The target is a DNA packaging protein from Eubacteriales.

Target sequence: MIITLEEAKNLLRVDFEEDNGLIQTLINTIPQYLENKTGRPWDTDVINPLVKTLAGFLLKSWYDGSTPQLEKTIENIIATLTPMAR

Starting binder: SFEELFEIIVEALIAVALEIEEASEAGDEEAVEELTELLEKLVDAYDYAAEVYEGEDDEEEEPIEKILETVKEIMEEVKEVVEEFRERLAQ

All structures and outcomes here are computed, and none has been confirmed by experiment.

## Trial 1: position 51

What does E51→Y do in the binder's second helix?

Prediction: The replacement is predicted to be tolerated, with no real change. E51 forms a salt bridge with target R13, while tyrosine finds no steady partner, so that bridge appears dispensable. The starting design remains the template, the best design so far, on which each trial builds.

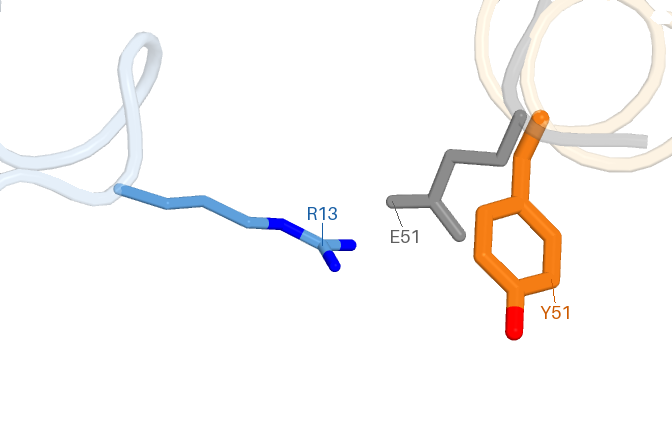
E51→Y beside target R13, with the old side chain gray, the new one orange and target residues blue. Dashes in these pictures mark polar contacts in a single prediction; the text counts only contacts that most of the models share.

## Trial 2: positions 13 and 47

How does the binder fare with L13→N in helix 1 and D47→W in helix 2?

Prediction: The pair is expected to hurt. In the template, L13 packs against target F57 and D47 pairs with target K60. The variant cannot be placed confidently. Losing either the hydrophobic contact or the charge pair could be responsible, and neither replacement is kept.

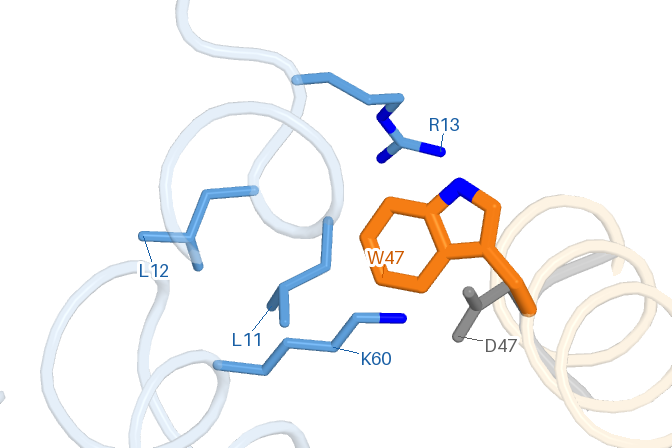
D47→W overlaid on the template's pose, near target L11, L12, R13 and K60.

## Trial 3: positions 43 and 90

What follows from V43→L in helix 2 together with A90→N in helix 3?

Prediction: This variant is predicted to bind more weakly and is set aside. Binder V43 only grazes target T53, and A90 has no lasting target contact. The new complex is uncertain, and such sparse contacts neither explain the loss nor identify its source.

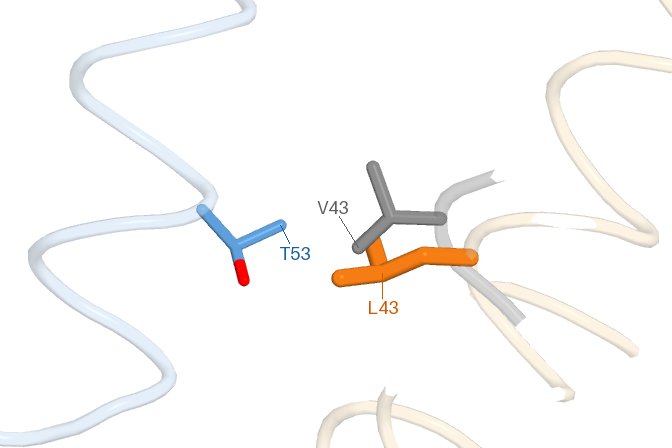
V43→L next to target T53.

## Trial 4: position 13

What is the effect of L13→Y alone?

Prediction: The calculation disfavors it, so leucine stays. Binder L13 rests against target F57, but with tyrosine no reliable binding arrangement emerges. The site may suit a compact hydrophobic side chain better than a larger ring bearing a hydroxyl.

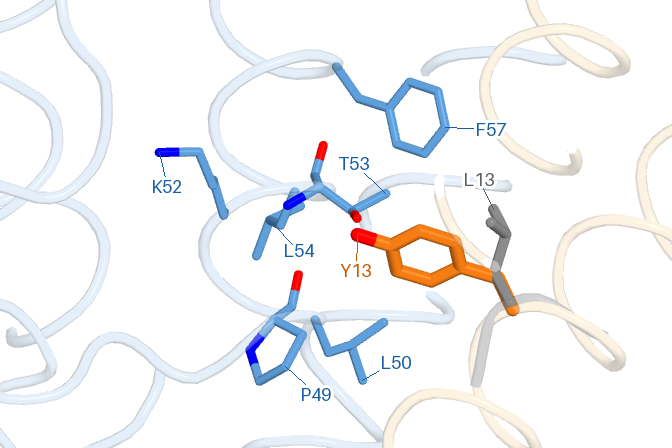
L13→Y superimposed on the template's pose, among target P49, L50, K52, T53, L54 and F57.

## Trial 5: position 24

How does S24→Q in helix 1 affect the binder?

Prediction: It is expected to enhance affinity greatly. Serine makes no steady target contact, whereas the longer glutamine brushes target V46, I47 and P49. Meanwhile, binder L18 loses its packing against target M84. Extra reach toward the target's loop may help, though these light contacts hardly account for so large a gain. This variant becomes the template.

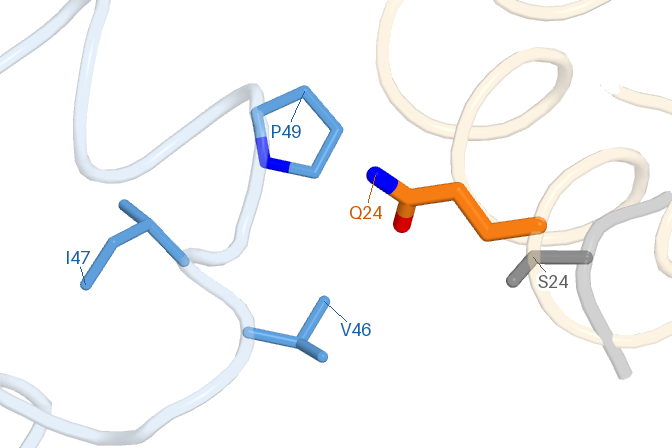
S24→Q with target V46, I47 and P49.

## Trial 6: position 43

What happens with V43→W in helix 2?

Prediction: Affinity is expected to stay about the same. Valine lightly touches target T53 and K60, while tryptophan packs against target L11, G56 and F57. Binder D44 and D47 also gain salt bridges with target R13. There seems to be room for a large ring, but added contacts need not mean a better design. The template keeps valine.

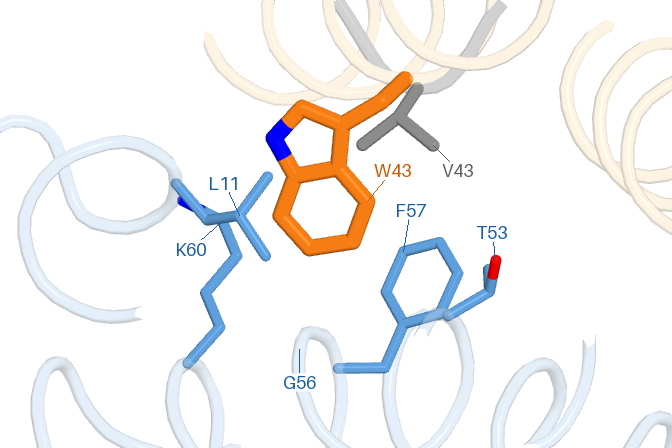
V43→W amid target L11, T53, G56, F57 and K60.

## Trial 7: position 46

What does Y46→F do in helix 2?

Prediction: The replacement is predicted to be severely damaging and is dropped. Binder Y46 packs against target F57 and T73 and hydrogen-bonds to T73. With phenylalanine, the binder's placement becomes uncertain. Since only the hydroxyl is removed, its hydrogen bond is probably an important anchor.

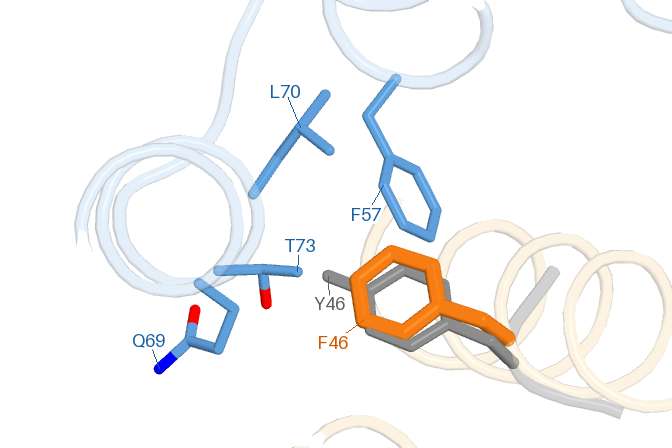
Y46→F near target F57, Q69, L70 and T73.

## Trial 8: positions 20 and 43

What comes of combining I20→F in helix 1 with V43→Q in helix 2?

Prediction: Much weaker binding is predicted, and the template stands. Binder I20 packs against target P49, and V43 sits at the edge of target T53 and K60. No dependable complex emerges for the variant. A ring might crowd the proline, or a polar amide might suit position 43 poorly, but the trial cannot separate these possibilities.

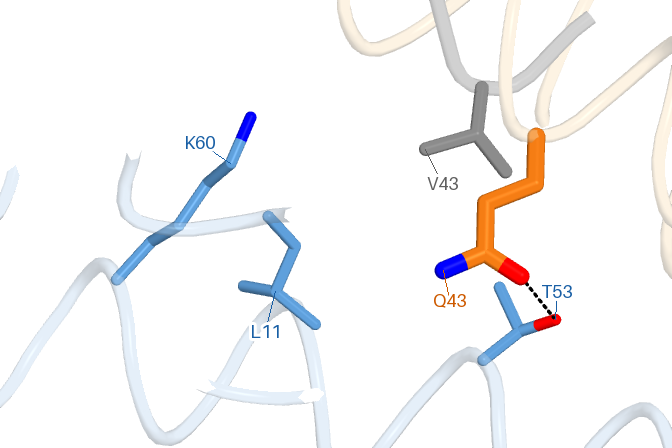
V43→Q beside target L11, T53 and K60.

## Trial 9: position 54

How does the charge reversal E54→K in helix 2 turn out?

Prediction: It is predicted to be tolerated, with no clear gain. Both side chains just skim target T67, and binder Y46 picks up packing against target L70. Charge seems to matter little at this peripheral position. The template is unchanged.

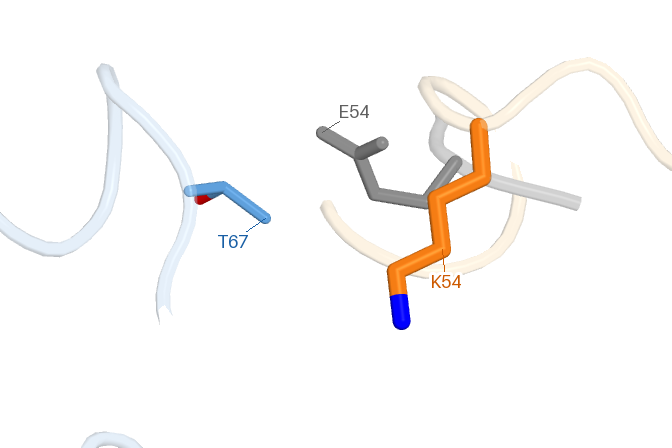
E54→K next to target T67.

## Trial 10: positions 17 and 39

What is the result of A17→G in helix 1 with L39→K in helix 2?

Prediction: The calculation strongly disfavors the pair, and neither is retained. Binder A17 nestles against target P49 and L50, while L39 lightly contacts target P49 and T53. The variant's position on the target is unresolved. Glycine removes a methyl group and tends to loosen helices, and lysine brings charge to a largely nonpolar patch, so either could contribute.

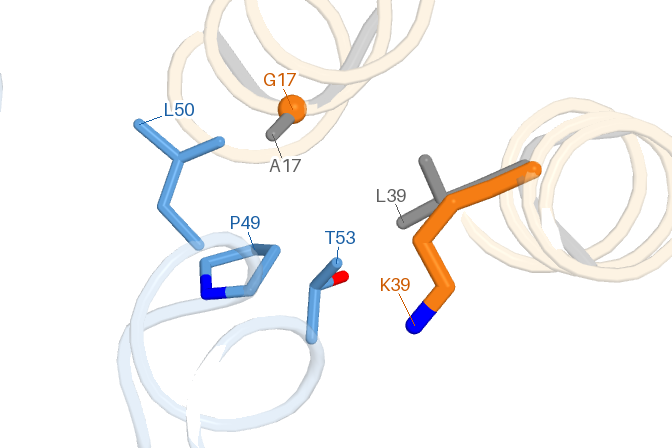
A17→G and L39→K with target P49, L50 and T53.

## Trial 11: positions 6 and 39

How do F6→L in helix 1 and L39→F in helix 2 work together?

Prediction: They are expected to reduce affinity sharply, so both are discarded. Binder F6 lies against target Q69, and L39 grazes target P49 and T53. The variant has no trustworthy modelled arrangement. Both positions stay hydrophobic, which suggests that shape matters at one or both.

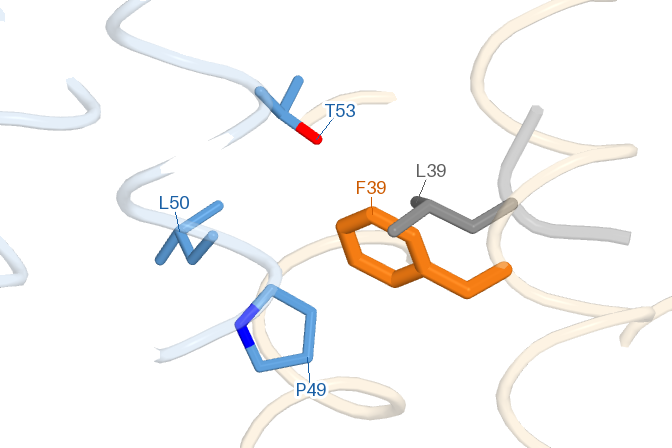
L39→F near target P49, L50 and T53.

## Trial 12: position 47

What does D47→S do on its own?

Prediction: It is expected to hurt badly, and aspartate stays. Binder D47 forms a salt bridge with target K60, which a short, neutral serine cannot reproduce, and the complex becomes uncertain. This charge pair appears important, consistent with the setback when tryptophan occupies the position in trial 2.

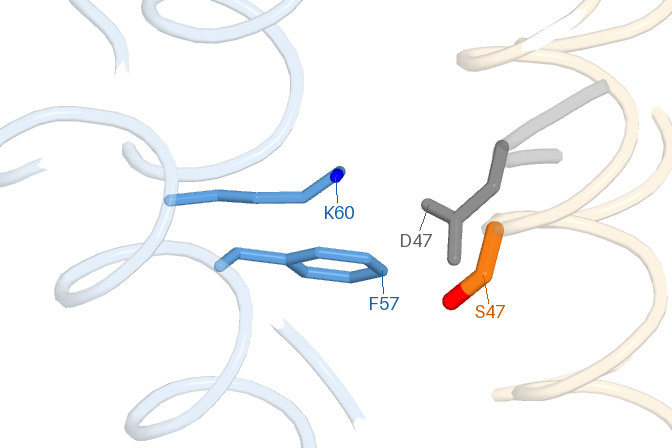
D47→S beside target F57 and K60.

## Trial 13: position 20

What is the effect of I20→L in helix 1?

Prediction: The binder is predicted to bind more tightly. Leucine packs against target P49 as isoleucine does, and binder E21 now packs there too. Moving the side chain's branch away from the backbone may improve the fit around the proline, and leucine also favors helices. L20 joins Q24 in the template.

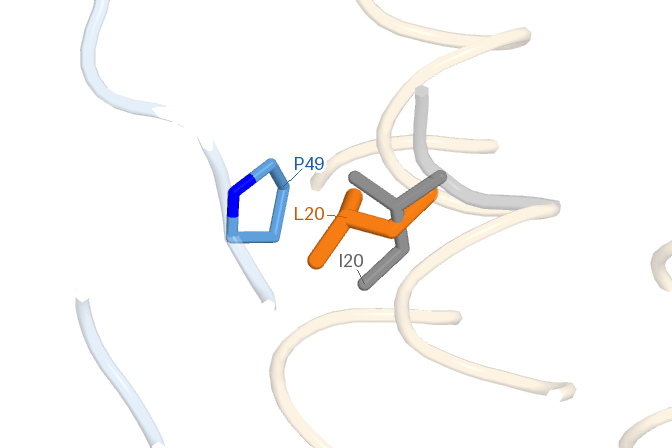
I20→L against target P49.

## Trial 14: position 46

How does the binder respond to Y46→Q?

Prediction: A large loss of affinity is expected, so tyrosine stays. The template's Y46 both packs against target F57 and T73 and hydrogen-bonds to T73, whereas the glutamine variant cannot be positioned reliably. Glutamine can form hydrogen bonds but lacks the ring. Taken with Y46→F, this suggests that the site needs ring and hydroxyl together.

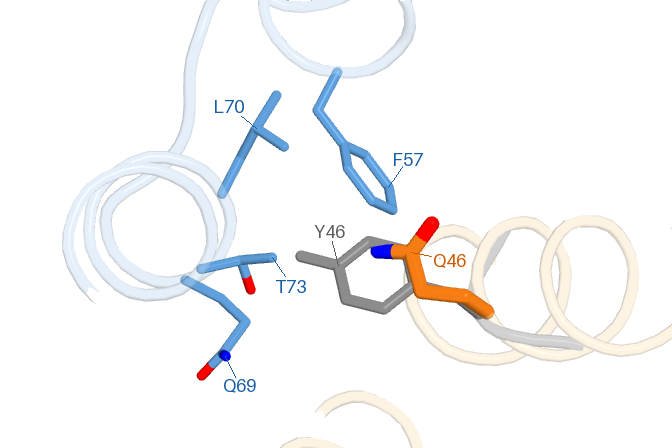
Y46→Q laid onto the template's pose, with target F57, Q69, L70 and T73.

## Trial 15: positions 21 and 43

What happens when E21→Y in helix 1 accompanies V43→L in helix 2?

Prediction: The combination is predicted to be advantageous and becomes the template. Binder E21 hydrogen-bonds to target N48 and packs against P49; tyrosine gives up the bond and packs against both. L43 reaches target F57, where valine only brushes T53 and K60. Binder I14 and L18 also gain packing against target I77 and L50, respectively.

Broader nonpolar contact is a plausible cause, but neither replacement can take sole credit. V43→L also appears in the disfavored pair of trial 3, so its effect may depend on context, or A90→N may cause that loss.

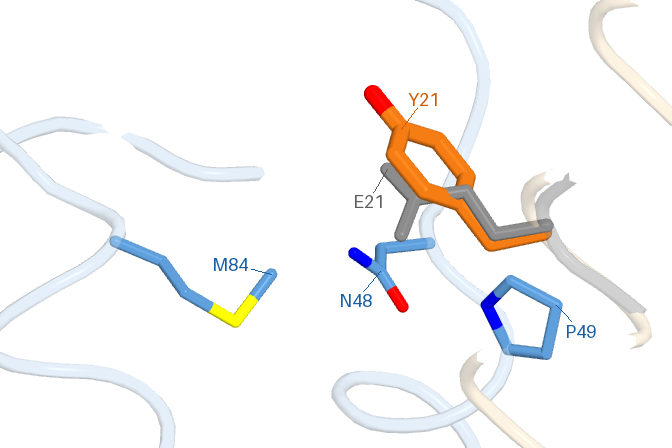
E21→Y with target N48, P49 and M84.

## Trial 16: position 39

What does L39→F do without an accompanying replacement?

Prediction: It is strongly disfavored by the calculation, and leucine stays. Binder L39 makes only slight contact with target T53, yet phenylalanine leaves the complex poorly defined. The ring may crowd the interface or disturb the binder's own helix packing. This replacement could be enough to explain trial 11, leaving the effect of F6→L unknown.

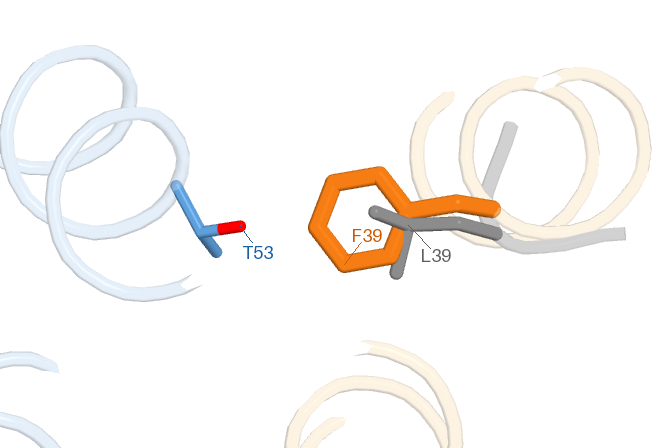
L39→F next to target T53.

## The resulting design

The best design overall comes from trial 15 and carries I20→L, E21→Y, S24→Q and V43→L. It is predicted to bind far more tightly than the starting binder, with a confidently modelled interface.

Final binder: SFEELFEIIVEALIAVALELYEAQEAGDEEAVEELTELLEKLLDAYDYAAEVYEGEDDEEEEPIEKILETVKEIMEEVKEVVEEFRERLAQ

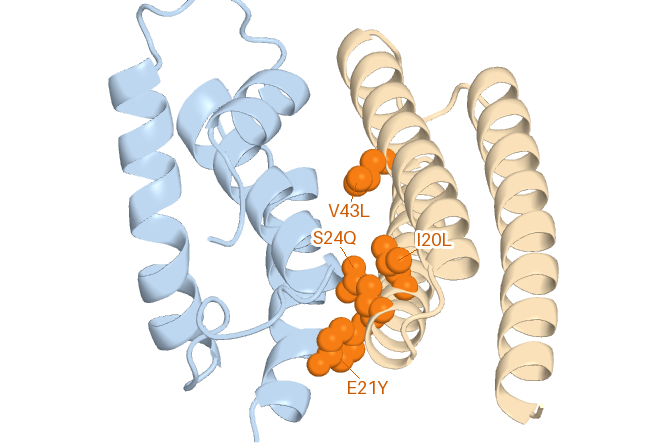
The final complex, with the target pale blue, the binder pale orange and side chains that differ from the start as orange spheres.

## What the target wants

The predictions favor a largely hydrophobic face on binder helix 1. Compact L13 meets target F57, small A17 fits against P49 and L50, and L20, Y21 and the long, polar Q24 gather around P49. Binder F6, V10, I14 and L18 extend this face over target Q69, T73, L50, I77, T80 and M84, though none is tested alone.

On helix 2, the calculations favor tyrosine at 46, for packing and a hydrogen bond to target T73, and aspartate at 47, opposite target K60. Position 43 accommodates a larger hydrophobic side chain against target F57, while 51 and 54 tolerate the replacements tried.

The predictions argue against tyrosine at 13, phenylalanine at 39, losing either the ring or the hydroxyl at 46, and removing the charge at 47. L13→N, A17→G, I20→F, L39→K and V43→Q also warrant caution, although each is disfavored only as part of a pair.